Nanobody variants against the copper chaperone CopZ

The target is the bacterial copper chaperone CopZ: MSTTTSIWTTLRAEGFSCPSCVGKIEKQVKKLDGVTEVKVHFASSRVQVQHDPQRASVQDLVSAIAKAGYKAVPAAF

The starting nanobody, numbered sequentially along its chain, is: EVQLVESGGGVVQPGRSLRLSCAASGFTARYYYMHWVRQAPGKGLEWIGNIIPENYTFYNPSLKSLVTISRDDSTNTLYLQMNSLRAEDTAIYYCARGALTPYIDDVDKPYFDSWGKGTLVTVSS

Here is the predicted structure of the unmutated complex.
């Protein structure tokens, strides 16, 4: 149920070398409570996440991507 | 009743600095992408930069050295600090709340869902 706060956050990831990166990132980020959608854009090295920032913070997203093995930073778009 | 109210505009001399404020109400600004944009007379909108949750900031590369965006969460207020003002910085300055962050190829979705009425900055030599 998306209620009061649900935003899309874009992160730029480093080190995308193969398509298997997509699945690893999606699985790790989707484990976070408060995440409803994850879209990984391999060609542009971006991860877009729909989340409630009060339940899954931007830092939580960065950490989840790091657990999948990739360094990520927030992006403007 | 989302409301954004810009203030701090006025007439300033070239070379001076000015800080604009955007008072947000009806929502908690620290959880949203919040943007500053401006419109010079006879021109289109120019994106200045934004601040997103956890205080990450991003700037238009052409303005990066001249501006700083910050947010005071205790007052739910955004700031735009502008330095070394030039005549070409004369514009109406708006703050705006980001809507959805669109996918790269989704040009039909709006970037902003709420706007202030703007504050006029005139840089007069």
């Amino acid at each position: 149920m998306s209620t009061t706060t649900s935003i899309w956050t874009t992160l730029r990831a480093e080190g995308f070398s193969c398509p298997s990166c997509v699945g690893k990132i999606e699985k790790q980020v989707k484990k976070l409570d408060g995440v409803t959608e994850v879209k990984v854009h391999f060609a542009s090295s971006r991860v877009q996440v729909q989340h409630d920032p009060q339940r899954a913070s931007v830092q939580d997203l960065v950490s989840a991507i790091a657990k999948a093995g990739y360094k990520a930073v927030p992006a403007a778009f | 009743e989302v409301q954004l109210v810009e203030s701090g505009g006025g007439v300033v001399q070239p070379g001076r600095s000015l800080r604009l404020s955007c008072a947000a109400s009806g929502f908690t600004a620290r959880y949203y992408y919040m943007h500053w944009v401006r419109q010079a007379p006879g021109k289109g909108l120019e994106w200045i930069g934004n601040i997103i949750p956890e205080n990450y900031t991003f700037y238009n590369p052409s303005l990066k050295s001249l501006v700083t965006i910050s947010r005071d969460d205790s007052t739910n207020t955004l700031y735009l600090q502008m330095n070394s003002l030039r005549a070409e910085d004369t514009a109406i300055y708006y703050c705006a709340r980001g809507a959805l962050t669109p996918y790269i190829d989704d040009v039909d979705k709006p970037y902003f869902d709420s706007w202030g009425k703007g504050t006029l900055v005139t840089v007069s030599s």

None of these binders has been made or assayed, so all structures and binding effects are computed predictions.

The first variant changes tyrosine 33 to threonine in the binder's CDR1. In the starting design, which serves as the parent, Tyr33 hydrogen bonds to the backbone of target Thr10 and Ala75 and rests against Ala76. The variant is inferior by the score. It has no reliable pose; threonine may be too short to reach the target backbone.

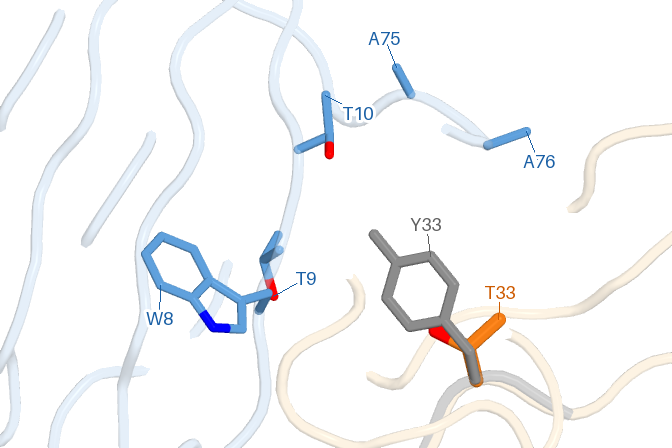
Tyrosine 33 (gray) to threonine (orange), laid onto the parent's pose, with target Trp8, Thr9, Thr10, Ala75 and Ala76 in blue. These views use one predicted model apiece and draw its polar contacts as dashes; some don't hold up in repeat predictions, and the text doesn't count them.

In CDR2, phenylalanine 58 to leucine replaces a ring lying across target Pro74, Ala75 and Ala76. By the score, the result is inferior to the parent. Its placement is uncertain, but leucine probably covers this stretch less well than a flat ring.

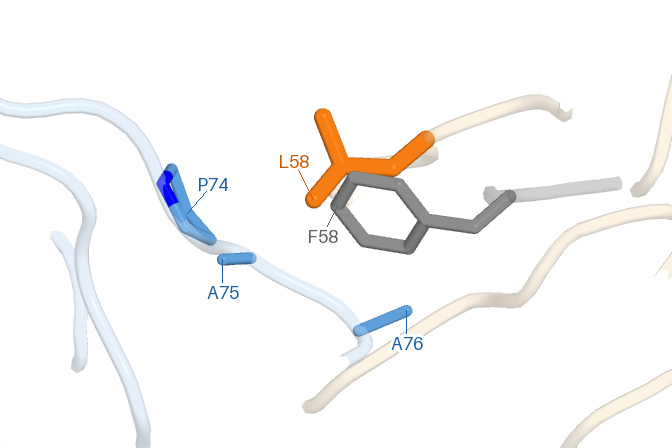
Phenylalanine 58 to leucine, beside target Pro74, Ala75 and Ala76.

Mutating tyrosine 31 to phenylalanine removes the hydroxyl from a CDR1 residue touching target Thr5 and Pro53. The score is essentially unchanged, and the parent stays. Phe31 meets target Pro53 and Gln54, while binder Pro102 gains contact with target Trp8. The hydroxyl appears dispensable.

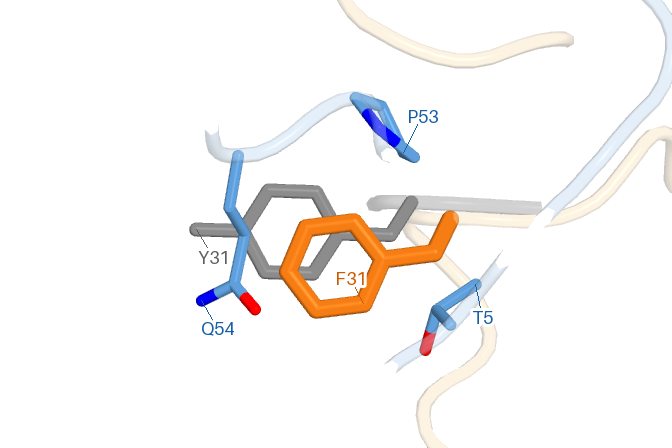
Tyrosine 31 to phenylalanine, with target Thr5, Pro53 and Gln54.

The next variant combines phenylalanine 58 to isoleucine with threonine 101 to valine in CDR3. Phe58 covers target Pro74 through Ala76, whereas Thr101 only grazes target Gln48. The pair proves inferior by the score and yields no dependable pose. Losing the ring is a plausible cause, though the two effects cannot be separated.

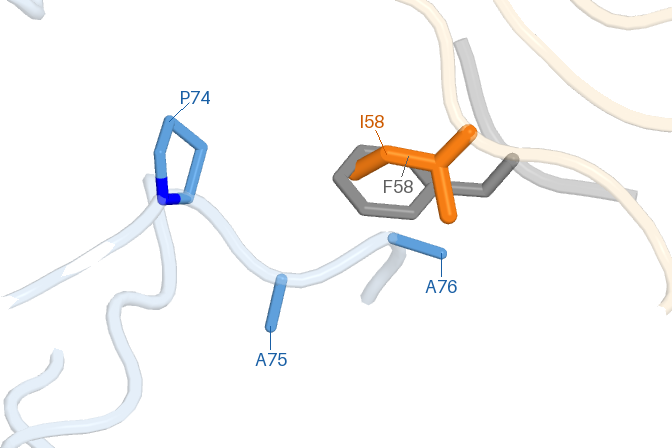
Phenylalanine 58 to isoleucine, with target Pro74, Ala75 and Ala76.

Tyrosine 33 to isoleucine puts a nonpolar side chain in place of one that bonds to the backbone of target Thr10 and Ala75 and touches Ala76. This variant is inferior by the score. Its contacts cannot be assigned, but the inability of an isoleucine side chain to hydrogen bond may be the trouble.

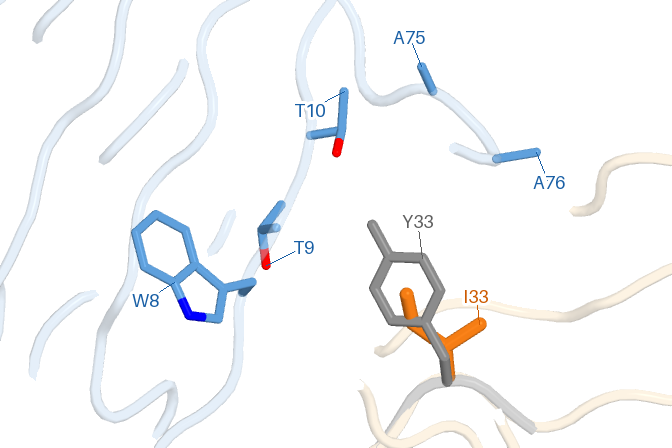
Tyrosine 33 to isoleucine, laid onto the parent's pose near target Thr10, Ala75 and Ala76.

Changing tyrosine 56 to arginine replaces a CDR2 ring that sits against target Val58 and Pro74. The score rates the variant inferior, and no convincing complex emerges. A flexible, charged side chain is probably a poor partner for these nonpolar residues.

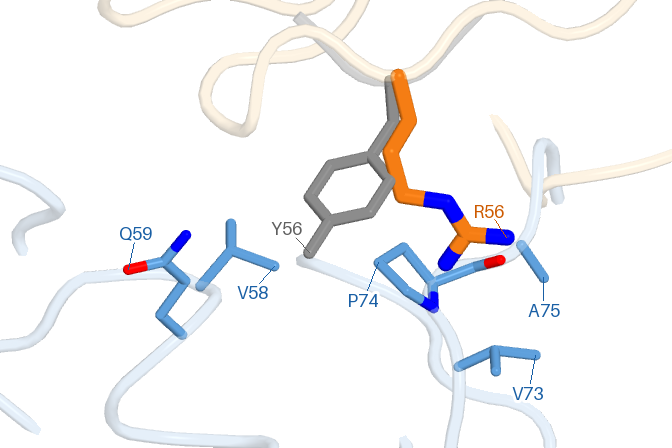
Tyrosine 56 to arginine, laid onto the parent's pose near target Val58, Gln59 and Pro74.

Phenylalanine 58 to valine shortens the side chain covering target Pro74, Ala75 and Ala76. The outcome is inferior by the score. No trustworthy pose is available, but valine presumably cannot span the same surface.

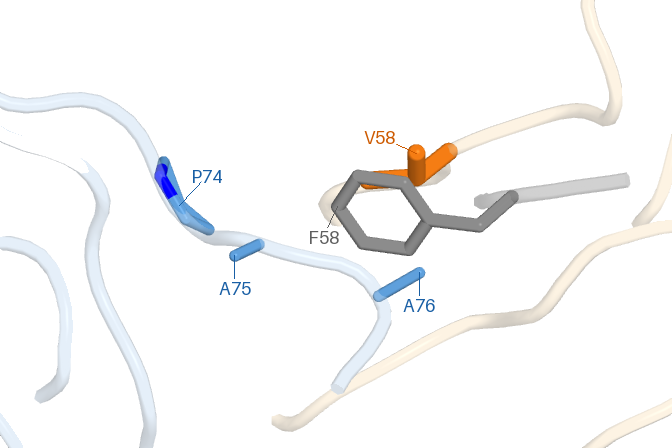
Phenylalanine 58 to valine, beside target Pro74, Ala75 and Ala76.

In CDR3, isoleucine 104 to glutamate adds a charge where the old residue only brushes target Arg46. The variant is superior by the score and becomes the parent. Glu104 has just marginal contact with target His41, but binder Tyr32 now lies against target Thr5 and Ile7, and binder Pro110 against target Phe77. An acid may suit the neighborhood of Arg46, although the direct contacts do not explain the gain.

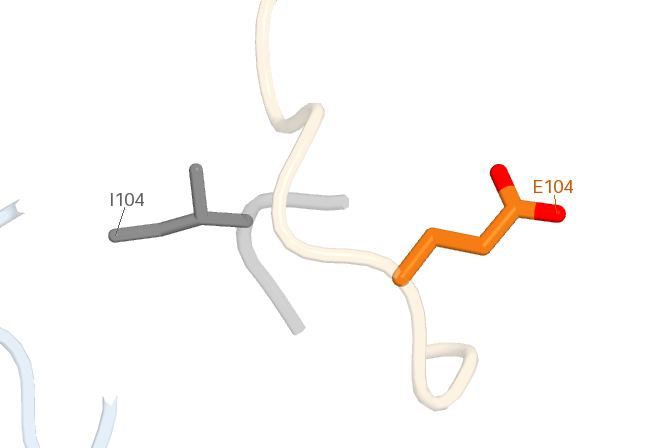
Isoleucine 104 to glutamate, with the old binder laid onto the new pose and no target residue near enough to draw.

With Glu104 in place, phenylalanine 58 to threonine exchanges the ring on target Pro74 through Ala76 for a small polar group. By the score, this is far inferior. The binder cannot be placed reliably; threonine likely lacks both the area and the nonpolar character that this patch favors.

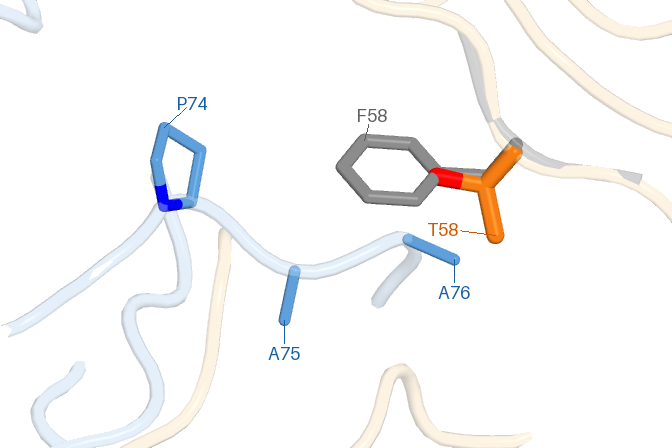
Phenylalanine 58 to threonine, laid onto the parent's pose beside target Pro74, Ala75 and Ala76.

Another variant takes tyrosine 33 to glutamine. In the current parent, Tyr33 touches target Thr9 and Ala76 and bonds to the backbone of Thr10 and Ala75. Glutamine is superior by the score and is carried forward. It hydrogen bonds to the backbone of target Trp8. Elsewhere, binder Asn50 meets target Ala76, binder Pro53 meets the target's own Pro53, and binder Tyr56 gains a hydrogen bond to target Gln59. Glutamine and tyrosine both carry a polar group well out from the main chain, which may set them apart from threonine and isoleucine, and the slimmer glutamine may let CDR2 settle closer.

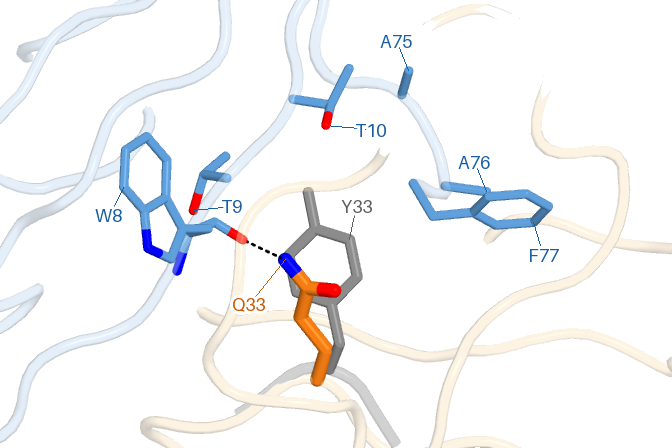
Tyrosine 33 to glutamine, with target Trp8 through Thr10 and Ala75 through Phe77.

Next door, tyrosine 32 to threonine replaces a ring resting on target Thr5 and Ile7. The variant comes out inferior by the score. Thr32 scarcely reaches Ile7, and CDR3 loses the hydrogen bond from its Tyr103 backbone to target Gln48, along with the links from binder Asp105 to target Ser44 and Arg46. The ring may therefore help orient the whole binder.

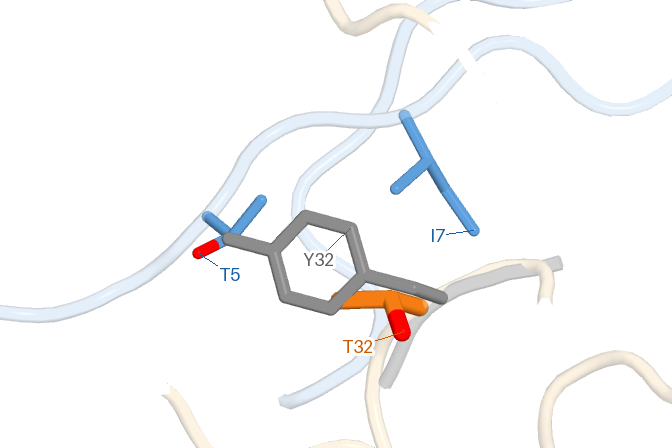
Tyrosine 32 to threonine, beside target Thr5 and Ile7.

Tyrosine 56 to methionine alters a residue that contacts target Val58 and Pro74 and hydrogen bonds to Gln59. The score marks this variant as far inferior, and its pose is unresolved. Methionine offers neither a ring nor a hydroxyl, suggesting that nonpolar character alone is insufficient.

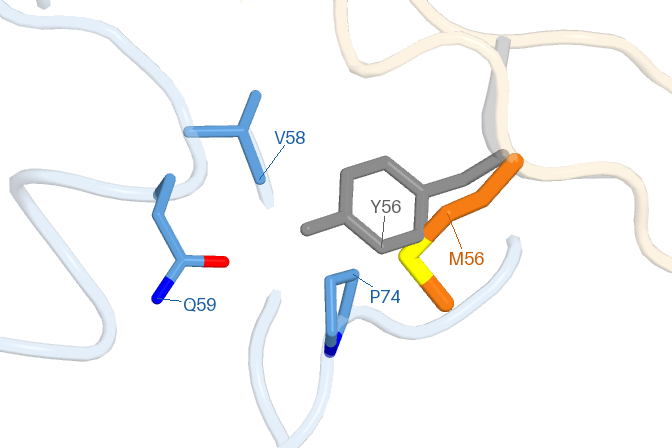
Tyrosine 56 to methionine, laid onto the parent's pose near target Val58, Gln59 and Pro74.

Glutamine 33 to phenylalanine is paired with aspartate 105 to threonine. Gln33 bonds to the backbone of target Trp8; Asp105 touches target His41, hydrogen bonds to Ser44 and forms a salt bridge with Arg46. Together the mutations are far inferior by the score. Phe33 leans on target Ala76, and Thr105 makes no lasting contact. Binder Asp106 picks up Ser44 and binder Asp108 pairs with target Arg12, but binder Pro53, Glu54 and Pro102 lose their packing against target Pro53, Ser57 and Lys39, respectively. Removing either the amide or the acid could account for the drop.

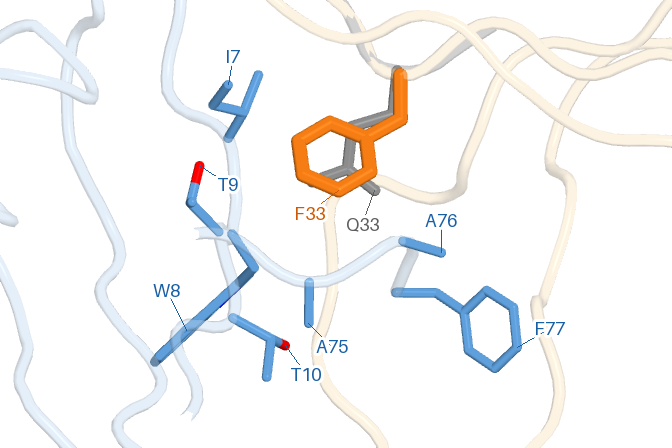
Glutamine 33 to phenylalanine, with target Ile7 through Thr10 and Ala75 through Phe77.

Phenylalanine 58 to tyrosine comes with glutamate 104 to aspartate. Phe58 lies on target Pro74 through Ala76, while Glu104 now just skims target Arg46. The combination is far inferior by the score. With no credible pose, contacts cannot explain why two conservative mutations cost so much; the added hydroxyl, the shorter acid or both may be responsible.

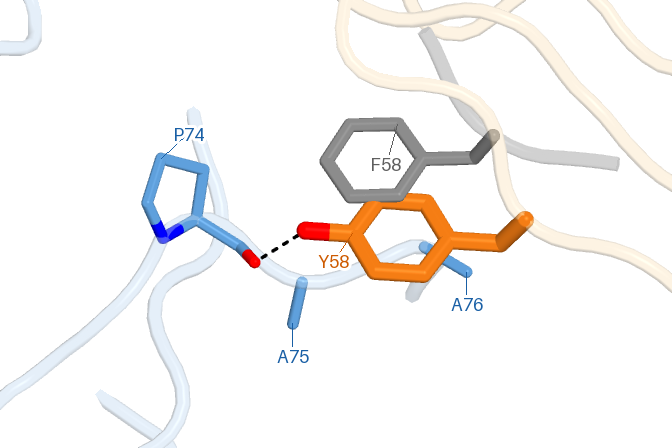
Phenylalanine 58 to tyrosine, beside target Pro74, Ala75 and Ala76.

A further variant joins tyrosine 31 to leucine with proline 102 to lysine. Tyr31 contacts target Pro53 and Gln54, and Pro102 contacts target Trp8 and Lys39. It scores about level with the parent, which is retained. Leu31 keeps both partners, but Lys102 finds no stable one. Binder Tyr103 loses target Gln48 and Phe77, and binder Asp105 loses target Ser44, while binder Asp106 engages target His41, Ser44 and Arg46. The gains and losses in CDR3 may roughly cancel.

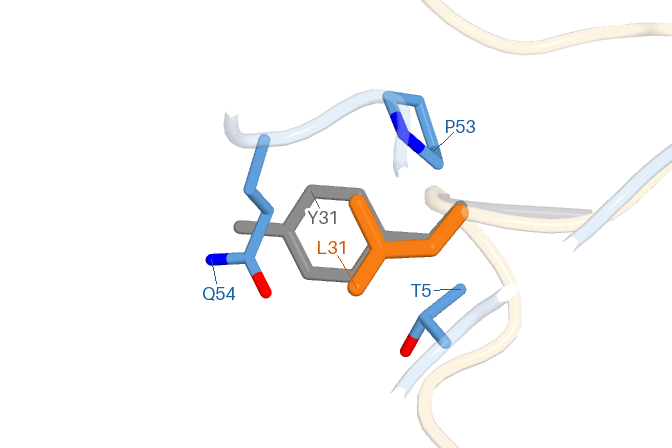
Tyrosine 31 to leucine, with target Thr5, Pro53 and Gln54.

Lysine 109 to arginine keeps the charge of a CDR3 residue in glancing contact with target Phe77. By the score the two are comparable, so lysine stays. Arg109 is just as peripheral, which may explain the tolerance, although the salt bridge from binder Asp105 to target Arg46 disappears.

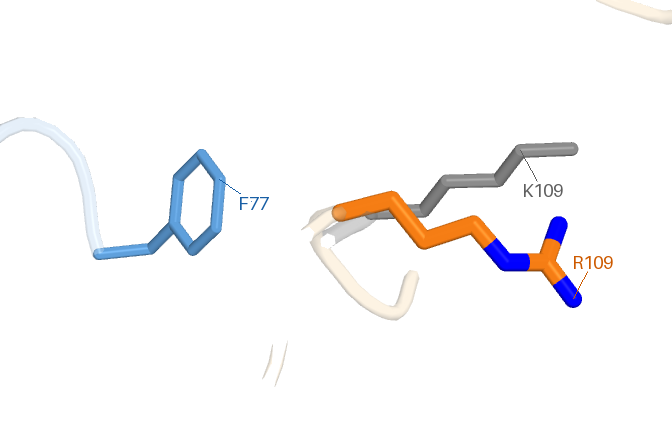
Lysine 109 to arginine, near target Phe77.

Tyrosine 56 to leucine substitutes a branched chain for the ring that touches target Val58 and Pro74 and bonds to Gln59. The result is far inferior by the score, with no well-defined pose. As with methionine, the likely cost is losing ring packing and a hydrogen bond at once.

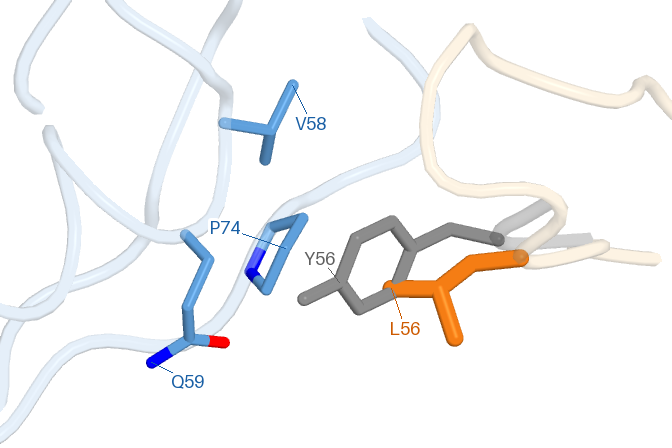
Tyrosine 56 to leucine, laid onto the parent's pose near target Val58, Gln59 and Pro74.

Threonine 101 to lysine and proline 102 to leucine change adjacent CDR3 residues. Thr101 hardly reaches target Trp8, while Pro102 sits against Trp8 and Lys39. This variant is superior by the score and becomes the parent. Lys101 remains marginal, and Leu102 contacts target Trp8, Lys39 and Gln48. Binder Asp105 gains packing and a salt bridge with Lys39 but loses its bond to target Ser44. Binder Asp106 meets target His41, and binder Tyr103 releases target Gln48 and Phe77. Leucine may fill the space beside Trp8 better and let the loop rearrange, but neither mutation is tested alone.

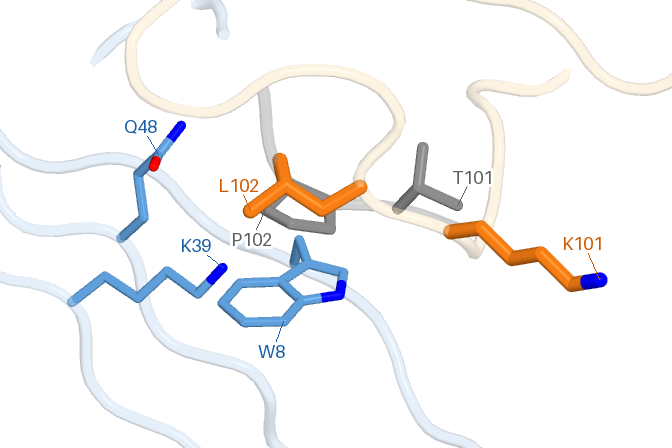
Proline 102 to leucine and threonine 101 to lysine, with target Trp8, Lys39 and Gln48.

The best design overall carries Gln33, Lys101, Leu102 and Glu104. It is far superior to the start by the score, and its interface is predicted with confidence. Its sequence is: EVQLVESGGGVVQPGRSLRLSCAASGFTARYYQMHWVRQAPGKGLEWIGNIIPENYTFYNPSLKSLVTISRDDSTNTLYLQMNSLRAEDTAIYYCARGALKLYEDDVDKPYFDSWGKGTLVTVSS

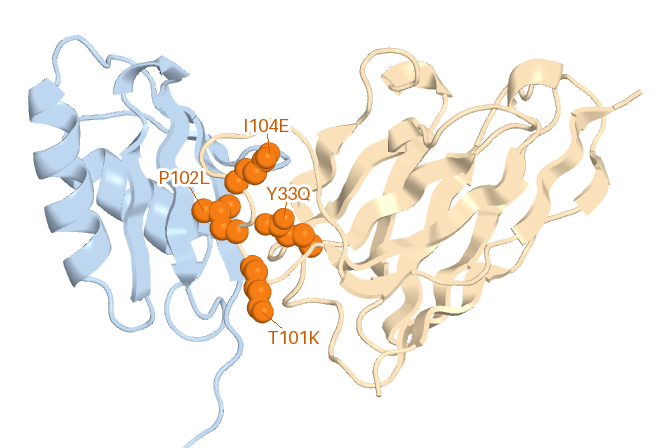
The final complex, with the target pale blue, the binder pale orange and side chains that differ from the start as orange spheres.

Against CopZ, the predictions favor two aromatic residues in the binder's CDR2: Phe58 across target Pro74 through Ala76, and Tyr56 against target Val58 and Pro74 with a hydrogen bond to Gln59. Nearby in the final model, binder Glu54 bonds to the backbone of target Val58 and Gln59, and binder Trp47 and Asn50 contact target Ala76, though none of these three is varied. In CDR1, the predictions prefer a ring at position 32 for target Thr5 and Ile7, and a polar side chain at 33 long enough to reach the target backbone, with glutamine the best of those tried. Position 31 appears more permissive.

In CDR3, the favored arrangement has leucine at 102 beside target Trp8, introduced together with Lys101, and glutamate rather than isoleucine at 104. Acids face the target's basic residues, with binder Asp105 pairing with Lys39, Asp106 with Arg46, and Asp108 with Arg12 and Arg46. The predictions argue against giving up the rings at binder positions 32, 56 and 58 or putting short, branched residues at 33. They also disfavor Phe33 with Thr105 and Tyr58 with Asp104, although those mutations are judged only as pairs.